The target is the bacterial CRISPR system Cms protein Csm2.

Target sequence: MTMIHTIMTADESGKELVQHAERLAAALVNENVTRTKIRGIFTEVRQIEAMWRTEGRQADALRRLMMLKPKLAYQTARTPALAQLKDALSEAIDEVEKCPAERRDAAFDRFVDLFEAILAYHRARGGRD

Starting nanobody, numbered sequentially along the chain: QWQLVESGGGLVQAGGSLRLSCTASGRDYRVRFSGWYRQTAGNEREWVAFILPGGITAYADSVKGRFTISRDNAKNTVYLQMNSLKPEDTAVYYCARLATPLKTGKDTYYWGQGTPVTVSS

The two are predicted to dock like this:
């Protein structure tokens, strides 16, 4: 059972999410990954979230979320320092797709929380724009 | 169009409490991330706390157990309850929020004007 699986399926207090996000963000800052390098990923996540929360569009949003995985792989090929972010987000996306339909909204909320926490810690640890 | 307005700062004796508020004002405001930072003269802004859209909170080690971040979405307001204040907490406190659409330029956050907090011994 991976840390991401725990974050996505349990972790009711958010303790594991926060700790993992902090470690990931520290790694990104140490590798000089700027917010500009992850802005395209962030923009896509926000667009998927908007679609997810629109009546009748969740299936489309899930498909678009699944397509984020090859985008992450492509970005990492160009910027290897993104590898840990790619792995964490790709695993979290798999958890959203795998979970029972009645739990999928909660899983998607956890994915968004994880990504938002990583960005917040990146800023807090002096990550540059 | 829209802006963040902090309030609740002031002078307080060590051991006392203050509650800071940050209210988003403007037309169409959607908030996903909210945080508090503080700054002393000659230093960079220091992260204090954040609250995620889902309600998960996090705190800097220096304030854990003393400060609590919370929010009221109906009022578009984020709070920082500061208890057991120490002289070391003296700073200008800034609200930071990440909103849709993203702010362009050097900074992806919207910042308030800052509210001074002075903790006397």
């Amino acid at each position: 059972m991976t840390m991401i699986h725990t974050i996505m399926t349990a972790d009711e207090s958010g303790k594991e999410l926060v700790q993992h996000a902090e470690r990931l963000a520290a790694a990104l800052v140490n590798e000089n990954v700027t917010r500009t390098k992850i802005r395209g990923i962030f923009t896509e996540v926000r667009q998927i979230e908007a679609m997810w929360r629109t009546e009748g569009r969740q299936a489309d949003a899930l498909r678009r979320l699944m397509m984020l995985k090859p985008k992450l792989a492509y970005q990492t090929a160009r910027t290897p320092a993104l590898a840990q972010l790619k792995d964490a987000l790709s695993e979290a996306i798999d958890e959203v797709e795998k979970c029972p339909a009645e739990r999928r909204d909660a899983a998607f909320d956890r994915f968004v929380d994880l990504f938002e926490a990583i960005l917040a810690y990146h800023r807090a640890r002096g990550g540059r724009d | 169009q829209w802006q963040l307005v902090e309030s609740g700062g002031g002078l307080v004796q060590a051991g006392g409490s203050l509650r800071l508020s940050c209210t988003a004002s403007g037309r169409d405001y959607r908030v996903r991330f909210s945080g508090w930072y503080r700054q002393t003269a000659g230093n960079e802004r220091e992260w204090v706390a954040f609250i995620l859209p889902g309600g998960i909170t996090a705190y800097a080690d220096s304030v854990k157990g003393r400060f609590t971040i919370s929010r009221d979405n109906a009022k578009n307001t984020v709070y920082l309850q500061m208890n057991s204040l120490k002289p070391e907490d003296t700073a200008v406190y800034y609200c930071a929020r990440l909103a849709t659409p993203l702010k362009t330029g050097k900074d992806t956050y919207y910042w308030g004007q800052g509210t001074p907090v002075t903790v006397s011994s």

All structures and binding effects described here are computed rather than measured.

## Round 1: F50H

Binding is predicted to worsen with F50H. In the binder's CDR2, F50 rests against the target's helical residues A117, A120 and Y121. Histidine is smaller and more polar, and probably suits this largely nonpolar patch less well, although the variant cannot be placed reliably. The starting nanobody remains the working design.

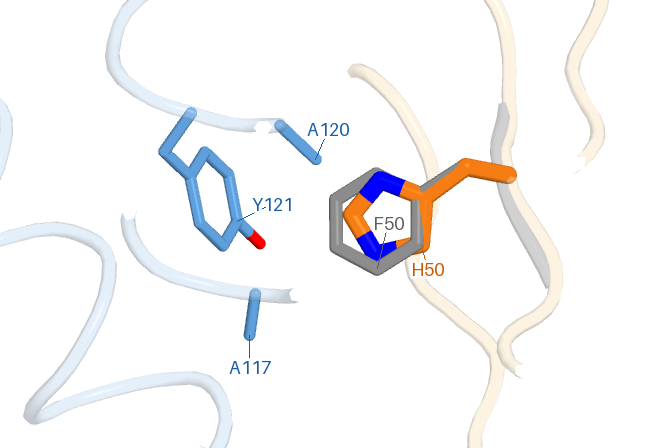
F50H laid onto the earlier pose near target A117, A120 and Y121, with the old side chain gray, the new one orange and target residues blue. Each close-up shows one of several predicted models, with close polar atoms joined by dashes; the description keeps to bonds found in a majority of the models.

## Round 2: D107L

When D107L is applied, predicted binding stays about the same. D107, in CDR3, forms a salt bridge with target R123 and a backbone hydrogen bond to target D129. The leucine's contacts are uncertain, but the result suggests that the charge is dispensable. The mutation is not kept.

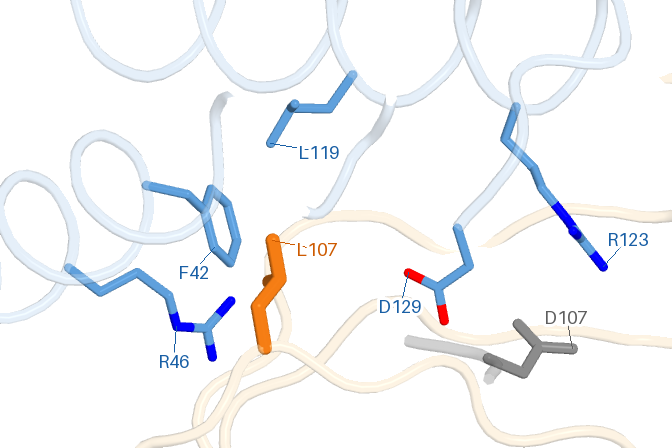
D107L laid onto the earlier pose, with target F42, R46, L119, R123 and D129.

## Round 3: L52K

The L52K mutation is expected to hurt binding. L52 of CDR2 lies against target D113, E116 and A117. Lysine could in principle pair with either acid, yet no dependable arrangement emerges. The fit of the branched leucine may matter more here than charge complementarity, and L52 stays.

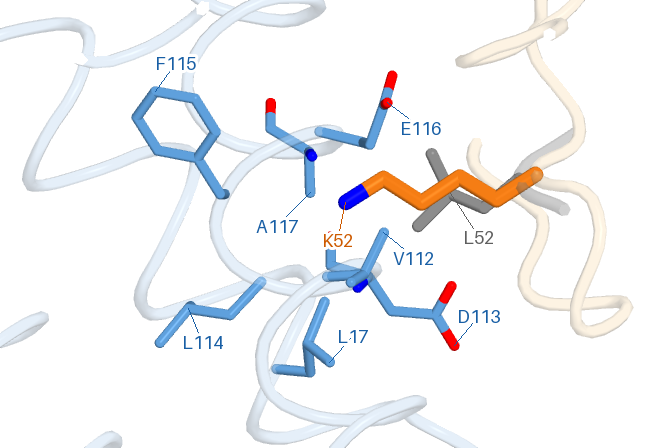
L52K laid onto the earlier pose, with target L17 and the stretch from V112 to A117.

## Round 4: I56R

With I56R on the binder, computed affinity falls below that of the working design. I56, also in CDR2, touches target G14 and D113. Arginine may be too long and polar to lie so close to the target's backbone, though its placement is unresolved. I56 is retained.

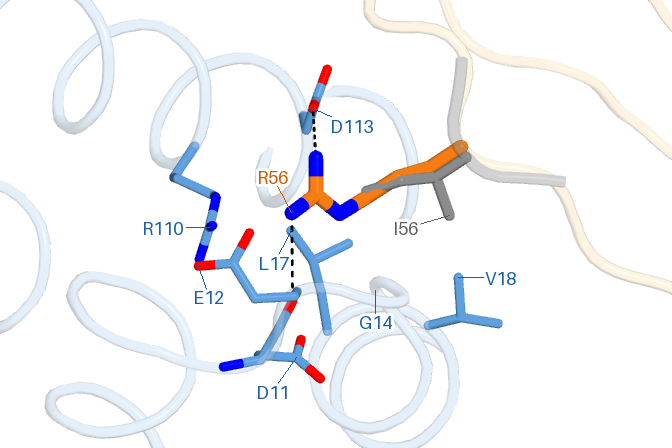
I56R among target residues including G14, L17, V18 and D113.

## Round 5: F50G

Modelled binding worsens with F50G. Glycine removes the ring that covers target A117, A120 and Y121, and the variant has no trustworthy bound structure. Together with the histidine result, this suggests that the patch needs a substantial nonpolar partner. F50 stays.

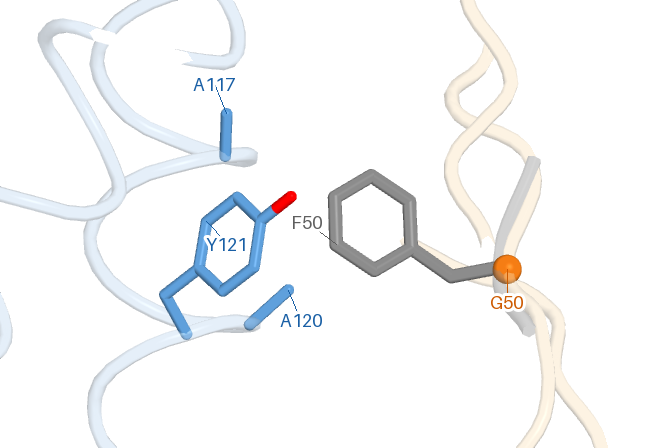
F50G laid onto the earlier pose, facing target A117, A120 and Y121.

## Round 6: T108L

When T108L is applied, binding is predicted to strengthen. T108 in CDR3 only grazes target R35, whereas leucine settles against R35, R39 and F42. The binder's Y109 also gains a hydrogen bond to the backbone of target L119. Leucine plausibly benefits from the phenyl ring and the hydrocarbon stems of the arginines, which offer nonpolar surface despite their charged tips. T108L enters the working design.

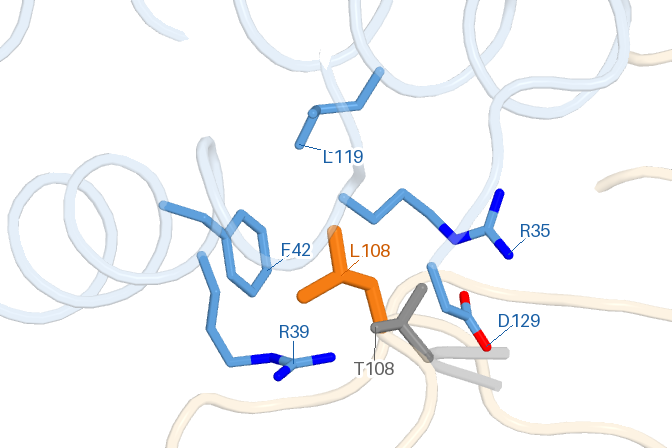
T108L with target R35, R39, F42, L119 and D129.

## Round 7: F50R

The F50R mutation severely hurts predicted binding. In the working design, F50 lies on target A120 and Y121; the arginine cannot be located with confidence. Burying a charge on this uncharged patch would cost hydration without supplying a salt bridge, which may explain the size of the loss. The mutation is discarded.

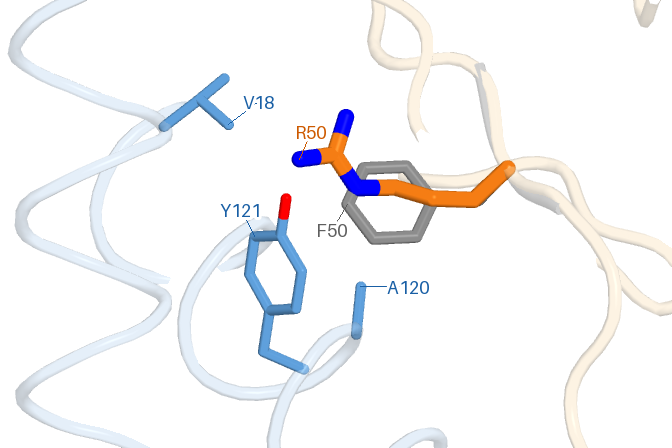
F50R laid onto the earlier pose, with target V18, A120 and Y121.

## Round 8: D107W

The D107W variant has lower computed affinity than the working design. The binder's D107 pairs with target R123 while sitting near the like charge of target D129. The tryptophan's contacts are uncertain. Since leucine is tolerated in round 2, aromatic bulk is a likelier cause than the lost charge. D107 stays.

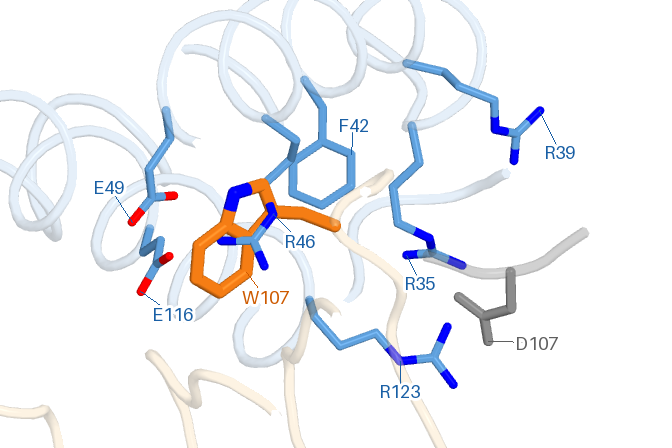
D107W laid onto the earlier pose, among target residues including R39, F42, R46 and R123.

## Round 9: F33L

Predicted binding improves with F33L. F33 in CDR1 contacts target A120. Leucine preserves that contact, adds one with target E116 and makes a backbone hydrogen bond to the same glutamate. The smaller side chain may let CDR1 seat more closely against the helix. F33L joins T108L in the working design.

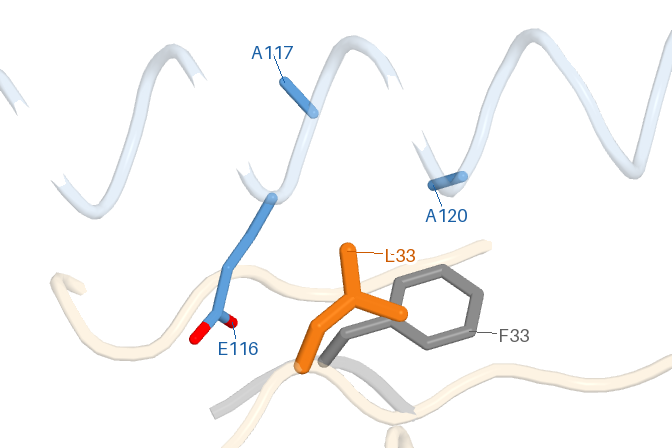
F33L beside target E116, A117 and A120.

## Round 10: T100W

When T100W is applied, binding is expected to remain much as it is. T100 of CDR3 has no consistent partner in the working design, while tryptophan leans on target R46. Elsewhere, binder K106 reaches target D129, but binder R30 loses its salt bridge with target E49 and binder P101 leaves R46. The gains and losses may cancel, and the mutation is not adopted.

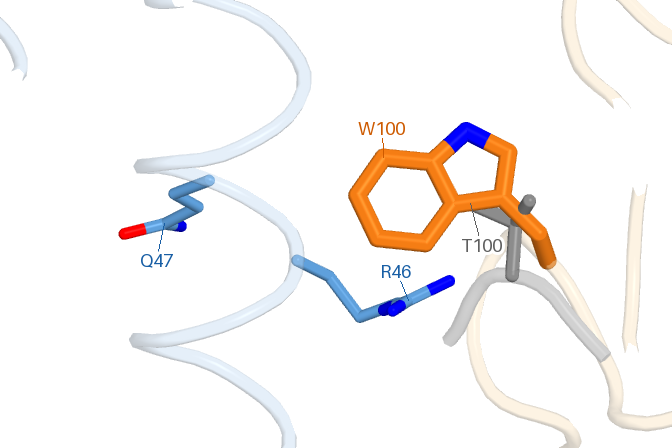
T100W beside target R46 and Q47.

## Round 11: L98Y

The L98Y mutation is predicted to hurt binding. L98 in CDR3 nestles against target F42, E116 and L119, whereas tyrosine merely brushes R46, E116 and R123. The binder's L33 also loses its hold on target E116, and its framework residue Y37 parts from target R123, though binder I56 and D107 gain contacts. The longer, rigid side chain apparently fits poorly where leucine sits. L98 is retained.

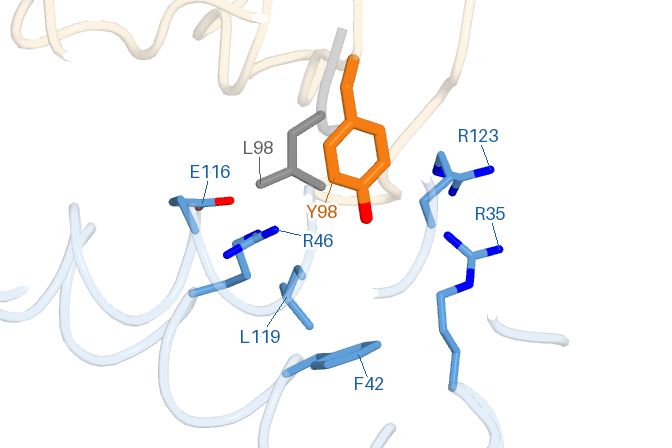
L98Y among target residues including F42, R46, E116, L119 and R123.

## Round 12: P101N

With P101N on the binder, computed affinity roughly matches the working design. P101 in CDR3 touches target R46, but asparagine finds no lasting partner and the nanobody shifts. Binder I56 gains contact with target L17 and D113, and binder D107 forms a salt bridge with R46, while binder L33 and Y37 release target E116 and R123, respectively. The exchange appears even, and P101 stays.

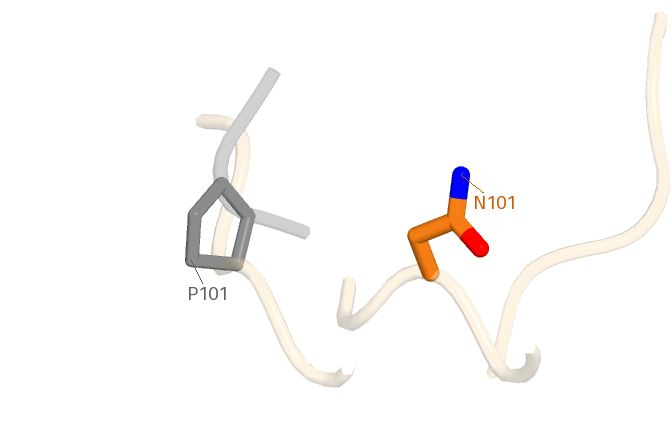
P101N with the old binder laid onto the new pose and no target residue close enough to be drawn.

## Round 13: D107W

Binding with D107W, now in a design carrying F33L, is predicted to worsen. Here the aspartate only skims target R39, and tryptophan lies against target F42 and R46. Although binder I56 gains contacts, the salt bridge from binder R30 to target E49 disappears, as does the backbone hydrogen bond from binder L33 to target E116. Accommodating the ring may cost more elsewhere than it earns locally. The mutation is set aside.

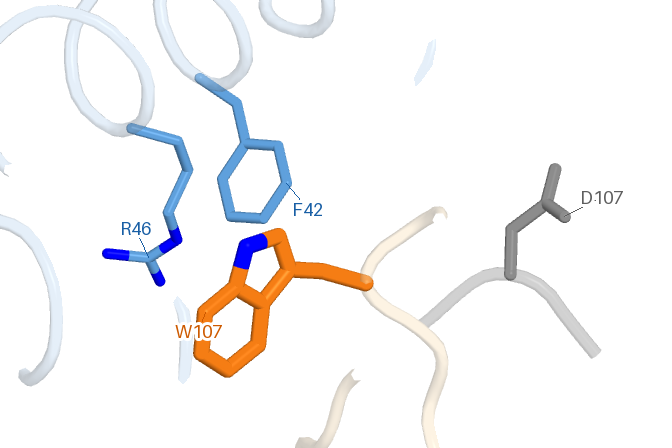
D107W near target F42 and R46, with the old binder laid onto the new pose.

## Round 14: P53E

When P53E is applied, modelled binding persists almost unchanged. The binder's P53, in CDR2, rests on target E116. Glutamate puts a negative charge near target E49 and E116, so the contacts alone do not explain the absence of a penalty. The nearby target R53 may offer some compensation. The working design is unchanged.

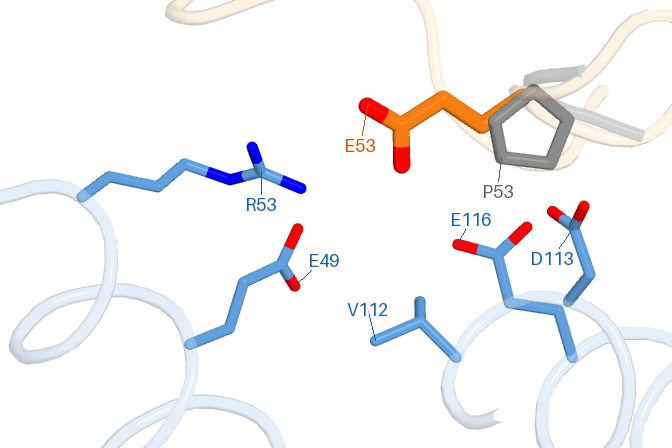
P53E with target E49, R53, V112, D113 and E116.

## Round 15: D107F

The D107F mutation is expected to hurt binding greatly. D107 has only a glancing contact with target R39, and the phenylalanine variant yields no reliable bound arrangement. Aromatic rings again seem ill suited to this position, though the contacts do not show why phenylalanine costs more than tryptophan. D107 stays.

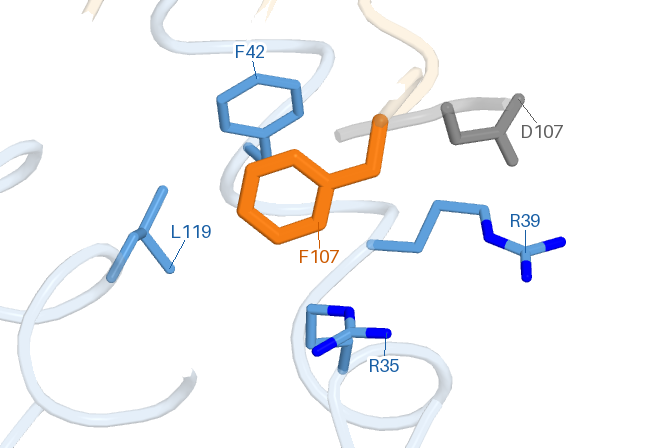
D107F with target R35, R39, F42 and L119.

## Round 16: Y109I

The Y109I variant shows decreased predicted affinity relative to the working design. Y109 in CDR3 lies along target R123 and hydrogen-bonds to the backbone of target L119. Isoleucine still touches R123, but its side chain cannot make that bond. The nanobody also moves, separating its L33 from target E116 and its Y37 from R123, while its I56 and A58 gain contacts. Tyrosine probably helps orient the binder, and it is retained.

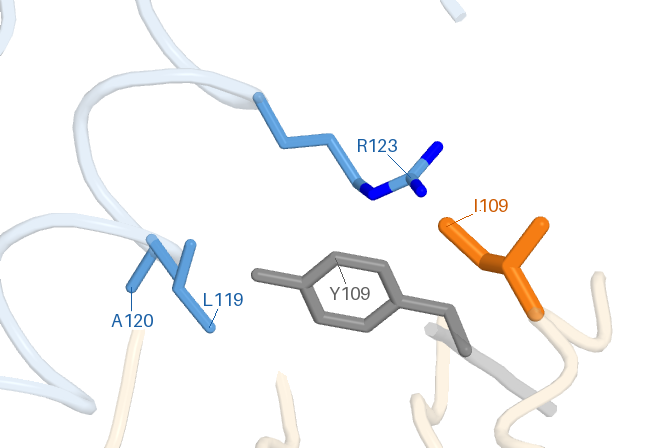
Y109I beside target L119, A120 and R123.

## Round 17: L33R

Computed binding worsens with L33R. Leucine contacts target E116 and A120, with a backbone hydrogen bond to E116. Arginine forms a salt bridge with E116 and touches L119 and A120, but also approaches the positive target residues R46 and R123. The binder shifts, and its L98 loses contact with target F42, E116 and L119. Repulsion and disrupted packing plausibly outweigh the new ion pairing. L33 stays.

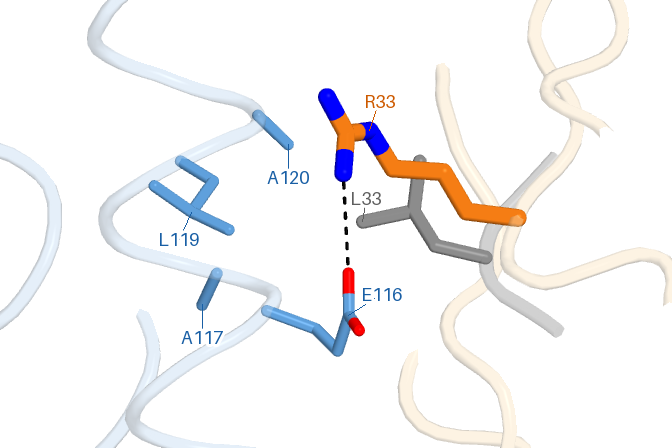
L33R with target E116, A117, L119 and A120.

## Round 18: P53K

When P53K is applied, binding is predicted to strengthen greatly. Where proline rests on target E116, lysine forms a salt bridge with target E49, despite the like charge of target R53 nearby. Binder R30 gives up both its bridge to E49 and its proximity to R53, and binder R32 leaves target R46. Meanwhile binder A58 meets target V18, binder T100 meets R46, and binder T104 hydrogen-bonds to target R39. Since glutamate brings no gain here, the benefit likely comes from lysine's charge and reach rather than simply from removing proline. P53K is kept.

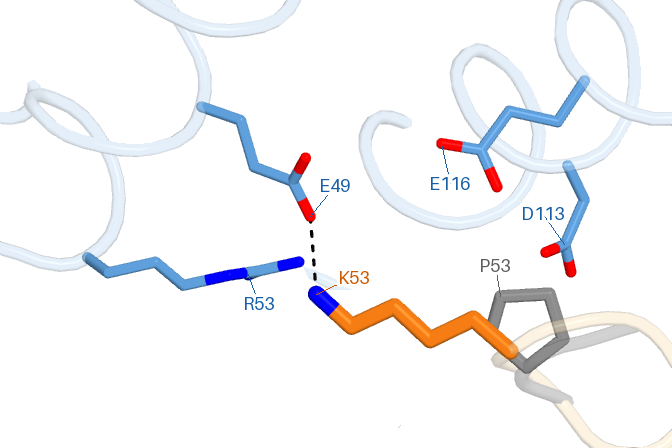
P53K with target E49, R53, D113 and E116.

## What the predictions favor

The best design overall is F33L+P53K+T108L, predicted to bind far better than the starting nanobody, with a confidently modelled interface.

Final sequence: QWQLVESGGGLVQAGGSLRLSCTASGRDYRVRLSGWYRQTAGNEREWVAFILKGGITAYADSVKGRFTISRDNAKNTVYLQMNSLKPEDTAVYYCARLATPLKTGKDLYYWGQGTPVTVSS

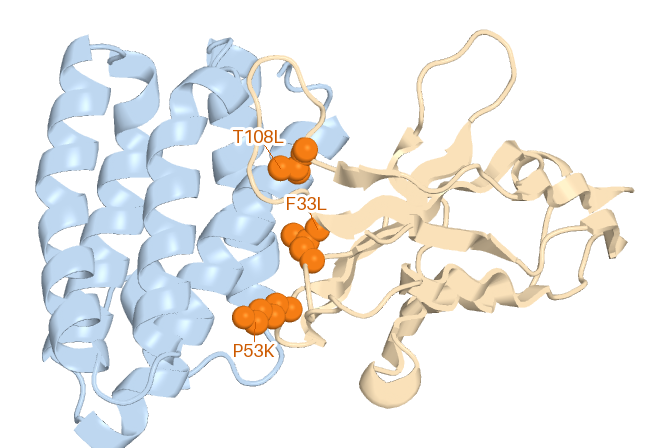
The whole final complex, with Csm2 pale blue, the nanobody pale orange and the side chains of F33L+P53K+T108L as orange spheres.

The predictions favor a binder that covers the target's helical surface from D113 to A124 with well-fitted, largely nonpolar side chains. On the binder, aromatic W47 and F50 lie around target Y121, L52 meets target D113 and A117, and L33 meets target E116 and A120. In CDR3, leucines at 98 and 108 extend this cover toward target F42, R35 and L119. Isoleucine is preferred to arginine at 56, and tyrosine to isoleucine at 109, where the contact with target R123 persists in the final model although the hydrogen bond does not.

Added positive charge is favored at binder position 53, where lysine reaches target E49, while positions 100 and 101 tolerate the mutations tried without benefiting. The predictions argue against positive side chains at 33, 52 and 56 despite neighboring target acids, against tiny, polar or charged replacements for F50, and against aromatic bulk at 98 or 107.